# Nanobody variants against a DUF3137 domain-containing protein

The target was a DUF3137 domain-containing protein from Saprospirales.

Target sequence: MPYSSRPIQLKNVAYELGMEYQAEDTWGLHTMLKDFKLFSRGGRRKITNLLSRKDGMLELDVRIFDYRFAVSTGKSARVFKQTVFYVQSKRLGLPQFLMKPETFFHKMGAWLGMDDIDFERYPKFSGQYLLKGDDEGYIRASFNEGVLQFFTIEKNWTMEGLNYYLILYRKNQLLLPSQIVDFYKKGMQLHQLLMAEGPG

Starting nanobody, numbered sequentially along the chain: DVQLVESGGGLVQAGGSLRLSCAASGFTVNDYYMYWGRQAPGKGREWVSGIYPNTDNTAYAKSVKGRFTISRDNAKNTLYLQMNNLKPEDTALYYCARVEKKVKGATYWGQGTQVTVSS

The predicted pose of the binder on its target:
């Protein structure tokens, strides 16, 4: 393959995944997602390299995109860029939650206003991730054994859920085009694990 | 129709015990994540204990761990909360809940049963 730019490589990945490609989001997708912590931080927000597919039969809207925002640091700004997996699915019935890495931080004073949700049977998950939201019982129901096992192995992910929407990303990490197919598969696996369909 | 009916609350002295029951109808308790919550006067709702479907996997809030036990009786389609060594801070309206994921964020709640712990 001759060398090519990130947009060209992502356009090819979109075709591989059977997804449409747009260089920029002109429909205000980030405005629709402002209730997520990722899209409410900082300013100068921009979505680029949007891969998308709607499946009317499954009532599913899947997107992968690059997202940037800037946070003021006094005299300058720090820019954050990450590749985001997004799914809107009526088969999701998610509580409001935020899961983020328990990275190499001193934990004292880190908890303001909300308790971390821990799982006694999954101490590795609880040591790797912070989880919080507005309805602990509902969140615990959503984080079934499959979800917890997935994140015991998968490290450094941030995931947010709300109603019919789920996003997944690694903070300040743009994925290489060669990583996007695997990322899509992980996002779809999480969608499947989080779906509301019970027995019945 | 889905119904959850709590019972077993009452007035008890500190250090005492109560057993709450949640009789369910319209669905099979074992098929859903079920939990007990409580709401003290002037405070928000607090998750107390939950039990996962099809397993005996249970979880407890730190404030009740070691004192409260959640269980379910599949033959009676009933959820229980055994509360031991009760404290005045346990005073609250206790309710059981079934998490419903098919409809936008719906949780089905019972009417609740009052627990009052005197010092």
């Amino acid at each position: 393959m001759p060398y090519s730019s990130r947009p060209i490589q992502l356009k090819n990945v979109a075709y591989e995944l059977g997804m449409e490609y747009q260089a920029e989001d002109t429909w205000g997708l980030h405005t629709m997602l402002k209730d997520f912590k990722l899209f409410s931080r900082g300013g100068r927000r921009k979505i680029t390299n949007l891969l998308s597919r709607k499946d009317g039969m499954l009532e599913l809207d899947v997107r992968i995109f690059d997202y940037r925002f800037a946070v003021s640091t006094g005299k300058s700004a720090r820019v954050f860029k990450q590749t985001v997996f997004y799914v809107q699915s009526k088969r999701l019935g998610l509580p409001q939650f935020l899961m983020k890495p328990e990275t190499f931080f001193h934990k004292m004073g880190a908890w303001l206003g909300m308790d971390d949700i821990d799982f006694e049977r999954y101490p590795k998950f609880s040591g790797q991730y912070l989880l919080k939201g507005d309805d602990e019982g509902y969140i615990r129901a959503s984080f079934n054994e499959g979800v917890l096992q997935f994140f015991t192995i998968e490290k450094n992910w941030t995931m947010e859920g709300l109603n019919y929407y789920l996003i997944l990303y690694r903070k300040n990490q743009l994925l290489l085009p060669s990583q996007i197919v695997d990322f899509y598969k992980k996002g779809m696996q999480l969608h499947q694990l989080l779906m509301a369909e019970g027995p019945g | 129709d889905v119904q959850l009916v709590e019972s077993g609350g009452g007035l008890v002295q500190a250090g005492g015990s109560l057993r709450l029951s949640c009789a369910a109808s319209g669905f099979t308790v074992n098929d859903y994540y079920m939990y007990w919550g409580r709401q003290a006067p002037g405070k928000g709702r607090e998750w107390v204990s939950g039990i996962y479907p099809n397993t005996d996997n249970t979880a407890y809030a730190k404030s009740v761990k070691g004192r409260f036990t959640i269980s379910r009786d599949n033959a009676k389609n009933t959820l229980y909360l055994q509360m031991n060594n009760l404290k005045p801070e346990d005073t609250a309206l206790y309710y059981c809940a079934r998490v419903e994921k098919k409809v936008k964020g719906a949780t089905y709640w019972g009417q609740g049963t009052q627990v009052t712990v005197s010092s």

Binding was never measured, and every structure and outcome described here is a computed prediction.

## Round 1: Lys102 to Arg, Lys104 to Pro

In the nanobody's CDR3 loop, Lys102 grazed target Ala196 and Lys104 rested against target Asn163. With both mutations, predicted affinity rose sharply, and the variant became the current lead. Arg102 lay against target Pro199, and Pro104 against target Tyr164. Proline probably stiffened the loop while offering the aromatic ring a nonpolar surface, although this round did not separate the two mutations.

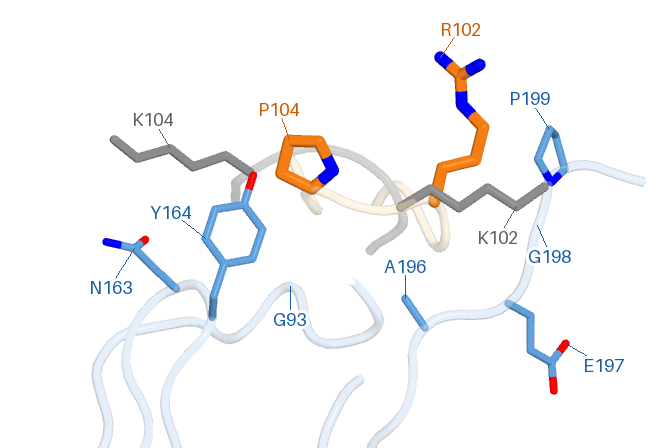
Lys102 to Arg and Lys104 to Pro, with old side chains gray, new ones orange, and target residues, including Asn163, Tyr164, Ala196 and Pro199, blue. The close-ups each come from a single predicted structure, whose polar contacts are dashed; the text counts only contacts that most of the models share.

## Round 2: Ala106 to Gly

Ala106 in CDR3 made only glancing contact with target Tyr138. The glycine variant ranked better and was carried forward. Gly106 remained marginal, but binder Tyr35 gained a hydrogen bond to target Asp135, and the backbone of binder Glu100 gained one to target Tyr138. Binder Arg102 met target Glu197, while binder Tyr33 left target Arg140. Glycine's small size or backbone freedom may have let the surrounding residues settle.

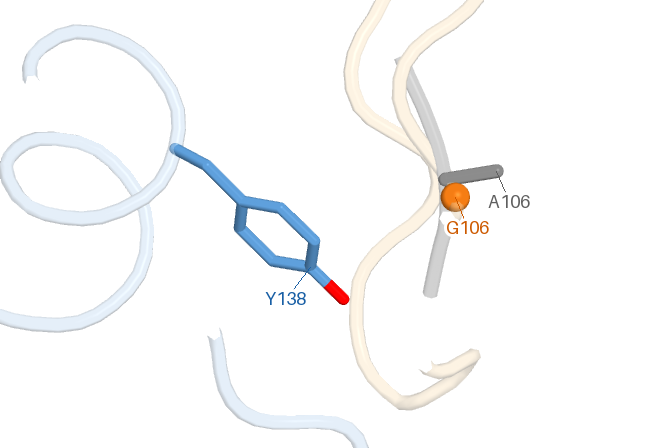
Ala106 to Gly beside target Tyr138.

## Round 3: Gly105 to Glu, Gly106 to Ser, Thr107 to Ser

Both CDR3 glycines skimmed target Tyr138, and Thr107 hydrogen-bonded to target Asp135. The variant came out far behind the current lead in the prediction and could not be placed reliably. Side chains at the glycine positions may have crowded the loop, but no single mutation could be blamed.

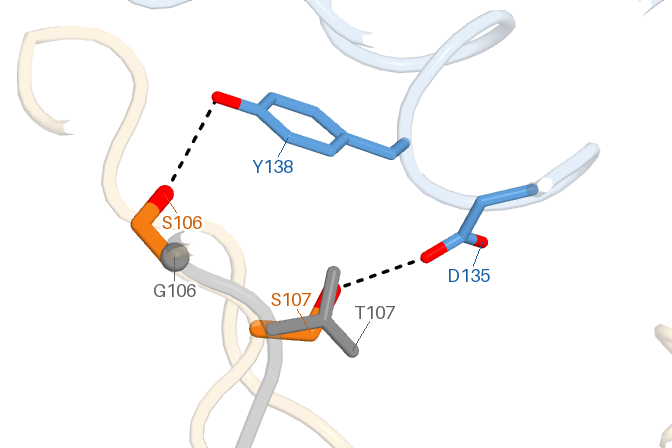
Thr107 to Ser and Gly106 to Ser, with target Asp135 and Tyr138.

## Round 4: Tyr52 to Val, Glu100 to Asp, Lys101 to Arg

Tyr52 in CDR2 hydrogen-bonded to the backbone of target Arg140 and touched target Gly200. In CDR3, the Glu100 backbone bonded to target Tyr138, while Lys101 touched target Ala141 and bonded to the backbone of target Ala196. Predicted binding was improved, and all three mutations entered the current lead.

Arg101 lay against target Ala141 and Ala196 and hydrogen-bonded to the backbone of target Leu194 and Met195. Val52 had no lasting contact, and Asp100 only brushed target Tyr138. Binder Arg102 traded its packing and salt bridge with target Glu197 for contacts with target Ala196 and Pro199, and binder Asn57 lost its bond to target Arg121. Arginine can donate hydrogen bonds to several carbonyls at a helix end, which may have outweighed the losses, though its effect was not isolated.

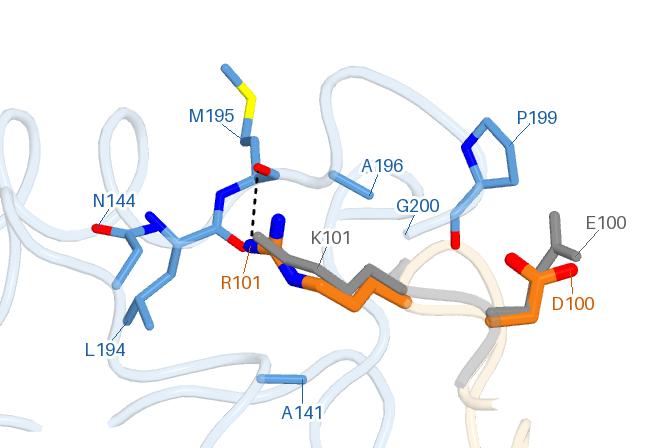
Lys101 to Arg and Glu100 to Asp, with target Ala141, Leu194, Met195 and Ala196.

## Round 5: Pro104 to Lys

Pro104 nestled among target Gly93, Asn163 and Tyr164. Restoring lysine was predicted to destabilize the complex severely, and no dependable binding geometry remained. This single mutation showed that the current lead relied on proline, probably for its rigidity and compact fit against the target's loops.

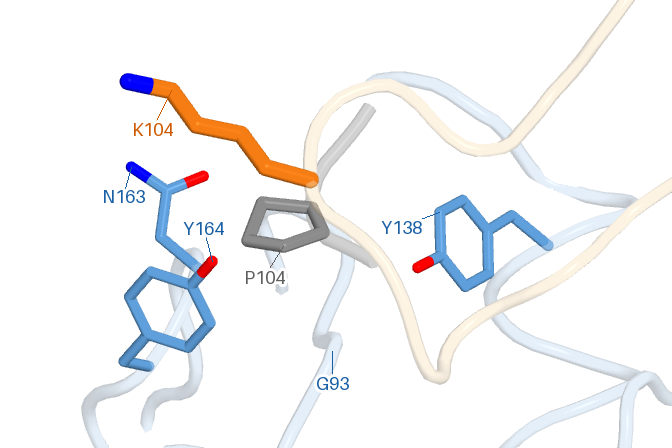
Pro104 to Lys, overlaid on the earlier design's pose, with target Gly93, Tyr138, Asn163 and Tyr164.

## Round 6: Tyr32 to Trp, Tyr35 to Arg, Pro53 to Tyr

In CDR1, Tyr32 leaned on target Pro199, and Tyr35 covered target Gly137 while bonding to target Asp135. Pro53 in CDR2 had no consistent partner. The variant ranked far worse, and its position on the target was uncertain. Losing the Tyr35 ring was one plausible cause, alongside the added bulk at the other sites.

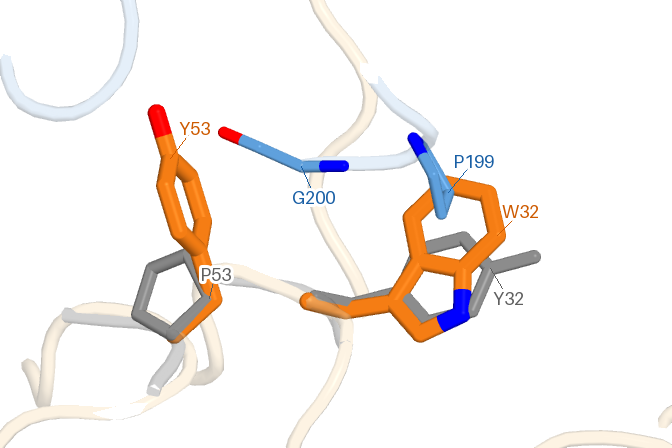
Pro53 to Tyr and Tyr32 to Trp, overlaid on the earlier pose, with target Pro199 and Gly200.

## Round 7: Val99 to Gln

Val99 in CDR3 sat against Tyr138 and Ala141 on a target helix. With glutamine, predicted affinity fell steeply and no trustworthy complex emerged. A longer, polar side chain was probably a poor match for this small nonpolar patch.

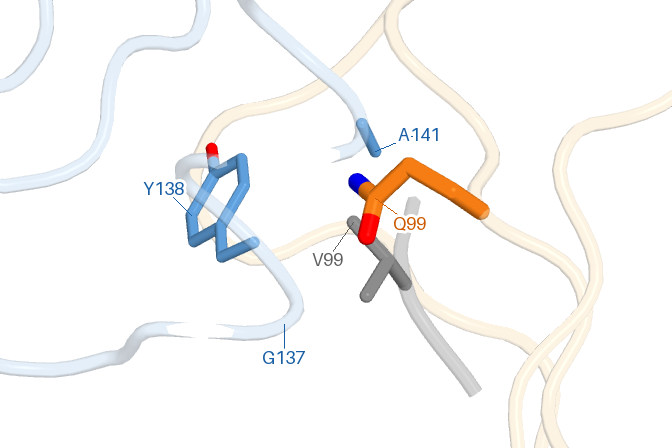
Val99 to Gln, with target Gly137, Tyr138 and Ala141.

## Round 8: Tyr32 to Ile, Tyr35 to His

Tyr32 contacted target Pro199, and Tyr35 spanned target Asp135 and Gly137. Predicted binding was greatly reduced, leaving the new contacts unresolved. Histidine is aromatic but shorter than tyrosine and may not have reached the aspartate, although Ile32 could also have contributed.

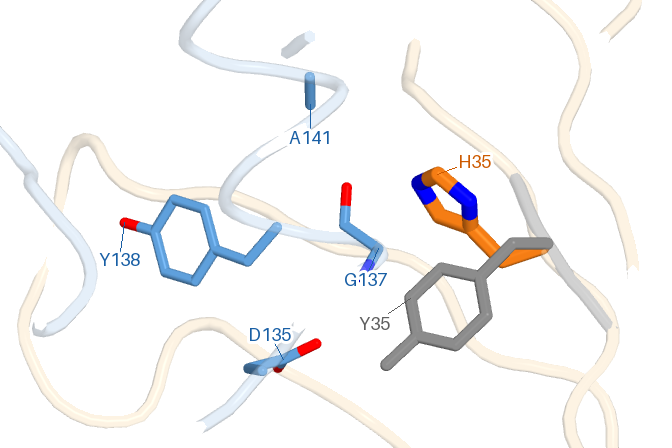
Tyr35 to His, overlaid on the earlier pose, with target Asp135, Gly137, Tyr138 and Ala141.

## Round 9: Tyr33 to Asn, Asp100 to Tyr

Tyr33 in CDR1 lay across target Gly137 and Ala141, whereas Asp100 scarcely reached target Tyr138. The pair came out far behind in the prediction, without a credible placement. Small helix residues leave a flat surface that suits a ring, so asparagine may have covered too little, or Tyr100 may have distorted CDR3.

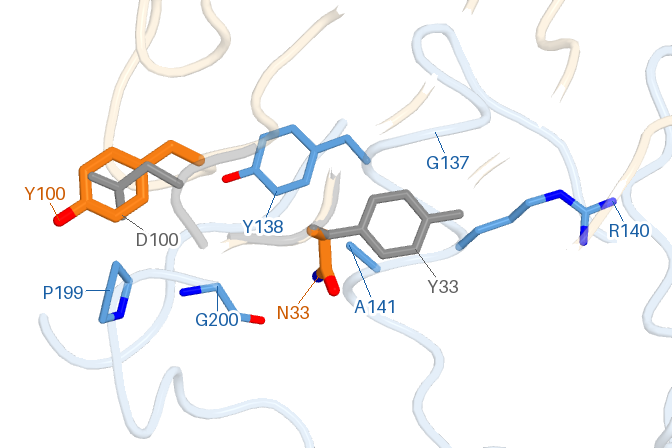
Tyr33 to Asn and Asp100 to Tyr, overlaid on the earlier pose, with target Gly137, Tyr138, Ala141 and Pro199.

## Round 10: Asp31 to Lys, Arg101 to Lys, Val103 to Glu

Asp31 in CDR1 touched target Pro199, Arg101 bonded to the backbone of target Leu194 and Met195, and the Val103 backbone bonded to target Tyr138. This variant ranked worse and was not kept.

Lys31 formed a backbone-to-backbone hydrogen bond with target Gly200, and Glu103 preserved the bond to target Tyr138. Lys101 bonded instead to the target backbone at Gly93, Ala141 and Gly200, and binder Lys65 lost its packing against target Glu120. The new bonds may not have compensated for arginine's hold on the helix end, but the two charge changes could also have mattered.

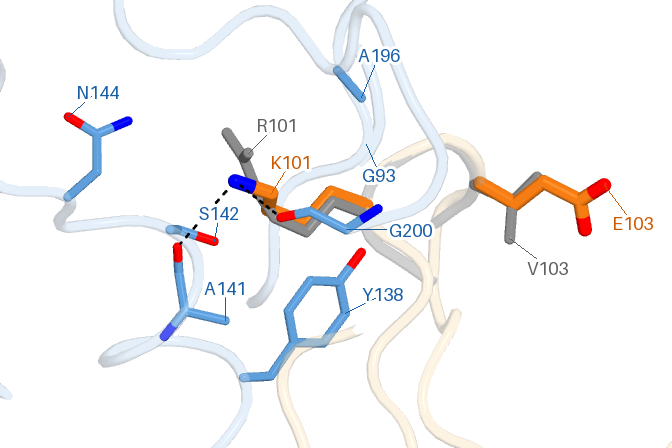
Arg101 to Lys and Val103 to Glu, with target Gly93, Tyr138, Ala141, Ala196 and Gly200.

## Round 11: Val99 to His, Arg102 to Glu

Val99 adjoined target Tyr138 and Ala141, and Arg102 ran along target Ala196 and Pro199. The mutations were predicted to destabilize the complex greatly, and its geometry became uncertain. Histidine may have fitted poorly, as glutamine apparently did, while the cost of the charge reversal remained unknown.

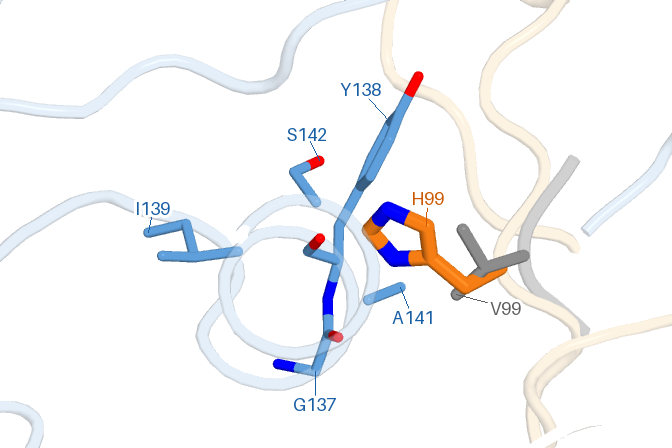
Val99 to His, overlaid on the earlier pose, with target Gly137, Tyr138, Ala141 and Ser142.

## Round 12: Tyr35 to Ile

Tyr35 hydrogen-bonded to target Asp135 and rested on target Gly137. Isoleucine alone made predicted affinity fall sharply, with no reliable arrangement of the chains. Hydrophobic bulk therefore seemed insufficient here, since isoleucine offers neither a flat ring nor a hydroxyl.

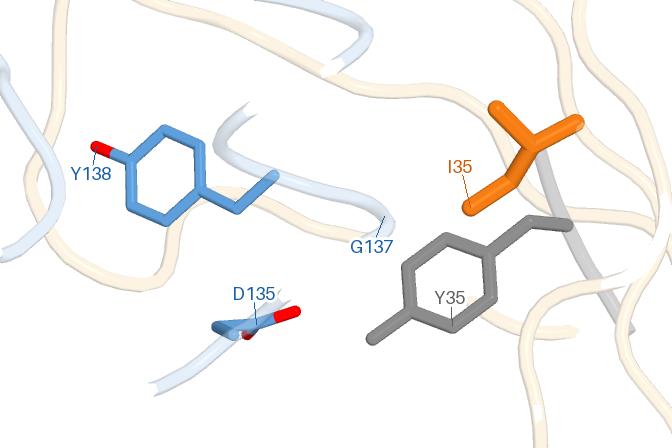
Tyr35 to Ile, with target Asp135, Gly137 and Tyr138.

## Round 13: Tyr32 to Lys, Pro53 to Asn, Gly106 to Pro

Tyr32 met target Pro199, Pro53 had no persistent contact, and Gly106 grazed target Tyr138. The combination ranked far worse. Lys32 only brushed target Gly200, as Asn53 did target Glu197. Pro106 held no contact, and binder Arg102 slipped off target Ala196. Removing the ring from target Pro199 or constraining a flexible part of CDR3 could each explain the loss.

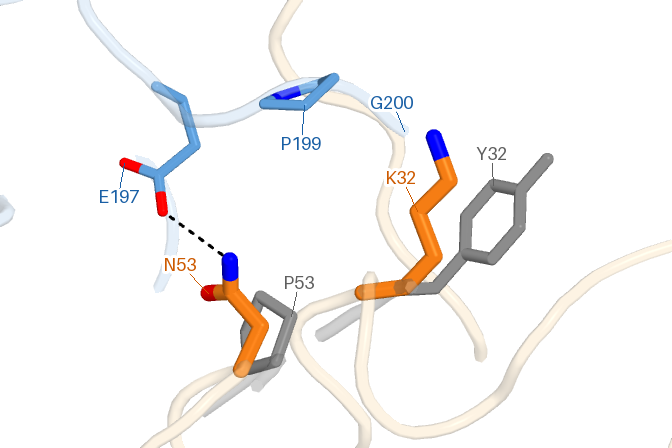
Tyr32 to Lys and Pro53 to Asn, with target Glu197, Pro199 and Gly200.

## Round 14: Tyr35 to Arg, Arg101 to Tyr

Tyr35 engaged target Asp135 and Gly137, while Arg101 reached the backbone of target Leu194 and Met195. Exchanging the residue types greatly reduced predicted binding and gave no convincing complex. The swap probably disrupted both sets of hydrogen bonds, even though arginine can in principle pair with aspartate.

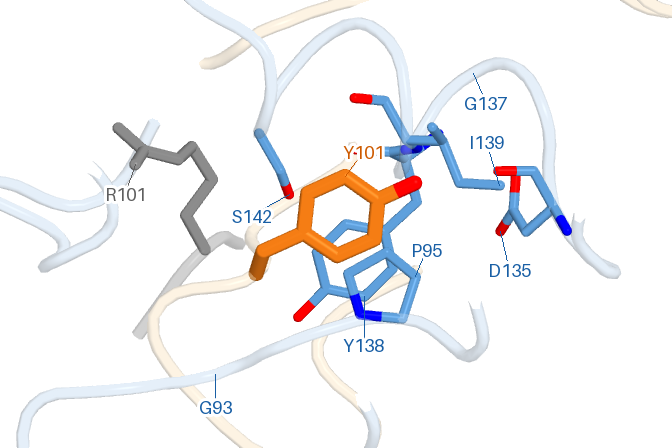
Arg101 to Tyr, overlaid on the earlier pose, with target Gly93, Pro95, Tyr138 and Ser142.

## Round 15: Tyr33 to Met, Tyr35 to Gln, Pro53 to Gln

Both tyrosines touched target Gly137, with Tyr33 also reaching target Ala141 and Tyr35 target Asp135. Pro53 lacked a regular partner. In the prediction the variant came out far behind, its interface undefined. Flexible chains were probably poor substitutes for rings against the helix, though Gln53 may also have altered CDR2.

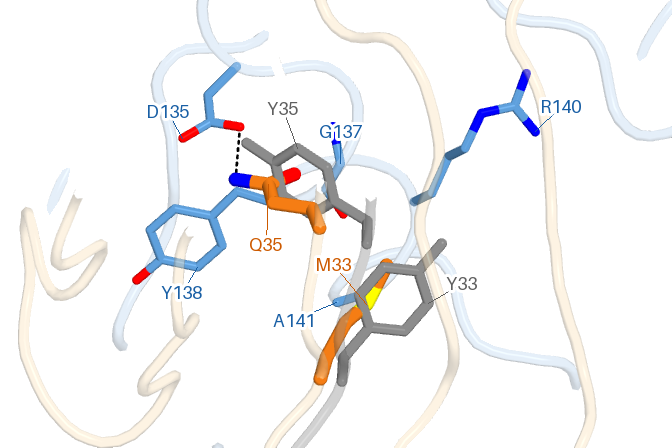
Tyr35 to Gln and Tyr33 to Met, with target Asp135, Gly137, Arg140 and Ala141.

## Round 16: Tyr35 to Asn, Asp100 to Asn

Tyr35 bonded to target Asp135 and covered target Gly137, and Asp100 lay at the fringe of target Tyr138. Predicted affinity fell a long way, and the nanobody could not be positioned with confidence. Given round 12, losing tyrosine was the likelier cause, but removing the charge at position 100 was not tested alone.

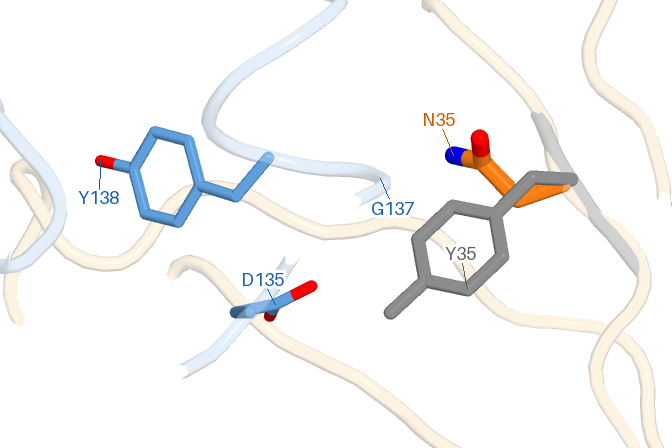
Tyr35 to Asn, overlaid on the earlier pose, with target Asp135, Gly137 and Tyr138.

## Round 17: Val99 to Tyr

Val99 fitted against target Tyr138 and Ala141. The tyrosine variant ranked far worse than the current lead and yielded no dependable contacts. Like glutamine and histidine, tyrosine is larger and more polar than valine, so crowding, buried polarity or both may have been responsible.

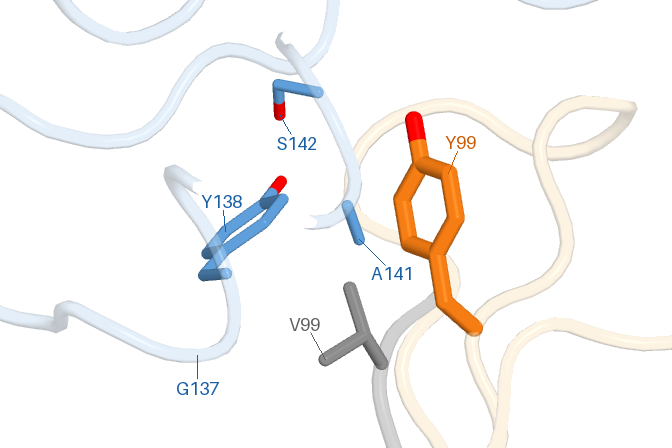
Val99 to Tyr, with target Gly137, Tyr138, Ala141 and Ser142.

## The final design and what the predictions favored

The round 4 variant was the best overall and ranked far better than the start, with a confidently predicted interface. It carried Tyr52 to Val, Glu100 to Asp, Lys101 to Arg, Lys102 to Arg, Lys104 to Pro and Ala106 to Gly.

Final sequence: DVQLVESGGGLVQAGGSLRLSCAASGFTVNDYYMYWGRQAPGKGREWVSGIVPNTDNTAYAKSVKGRFTISRDNAKNTLYLQMNNLKPEDTALYYCARVDRRVPGGTYWGQGTQVTVSS

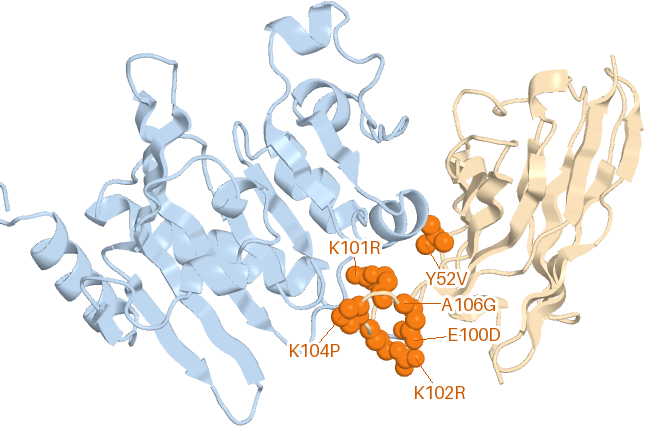
The final complex, with the target pale blue, the binder pale orange, and side chains that differ from the start as orange spheres.

The predictions favored a binder that covered the target helix around Gly137, Tyr138 and Ala141 with flat or compact side chains. On the binder, that meant tyrosine at 35, hydrogen-bonded to target Asp135, a small nonpolar valine at 99, and probably tyrosine at 33. Framework residues extended the interface, with Trp47 on the same helix, Trp109 against target Asp135, and Lys65 in a salt bridge with target Glu120.

In CDR3, they favored proline at 104, against target Gly93, Asn163 and Tyr164, and glycine at 106. Support for other binder residues came only from combined mutations: Arg101 bonding to the backbone of target Leu194 and Met195, Tyr32 and Arg102 against target Pro199, and Thr107 bonding to target Asp135.

The clearest changes to avoid, according to the predictions, were removing binder Tyr35, placing a larger, more polar residue at 99, and returning Pro104 to a flexible lysine.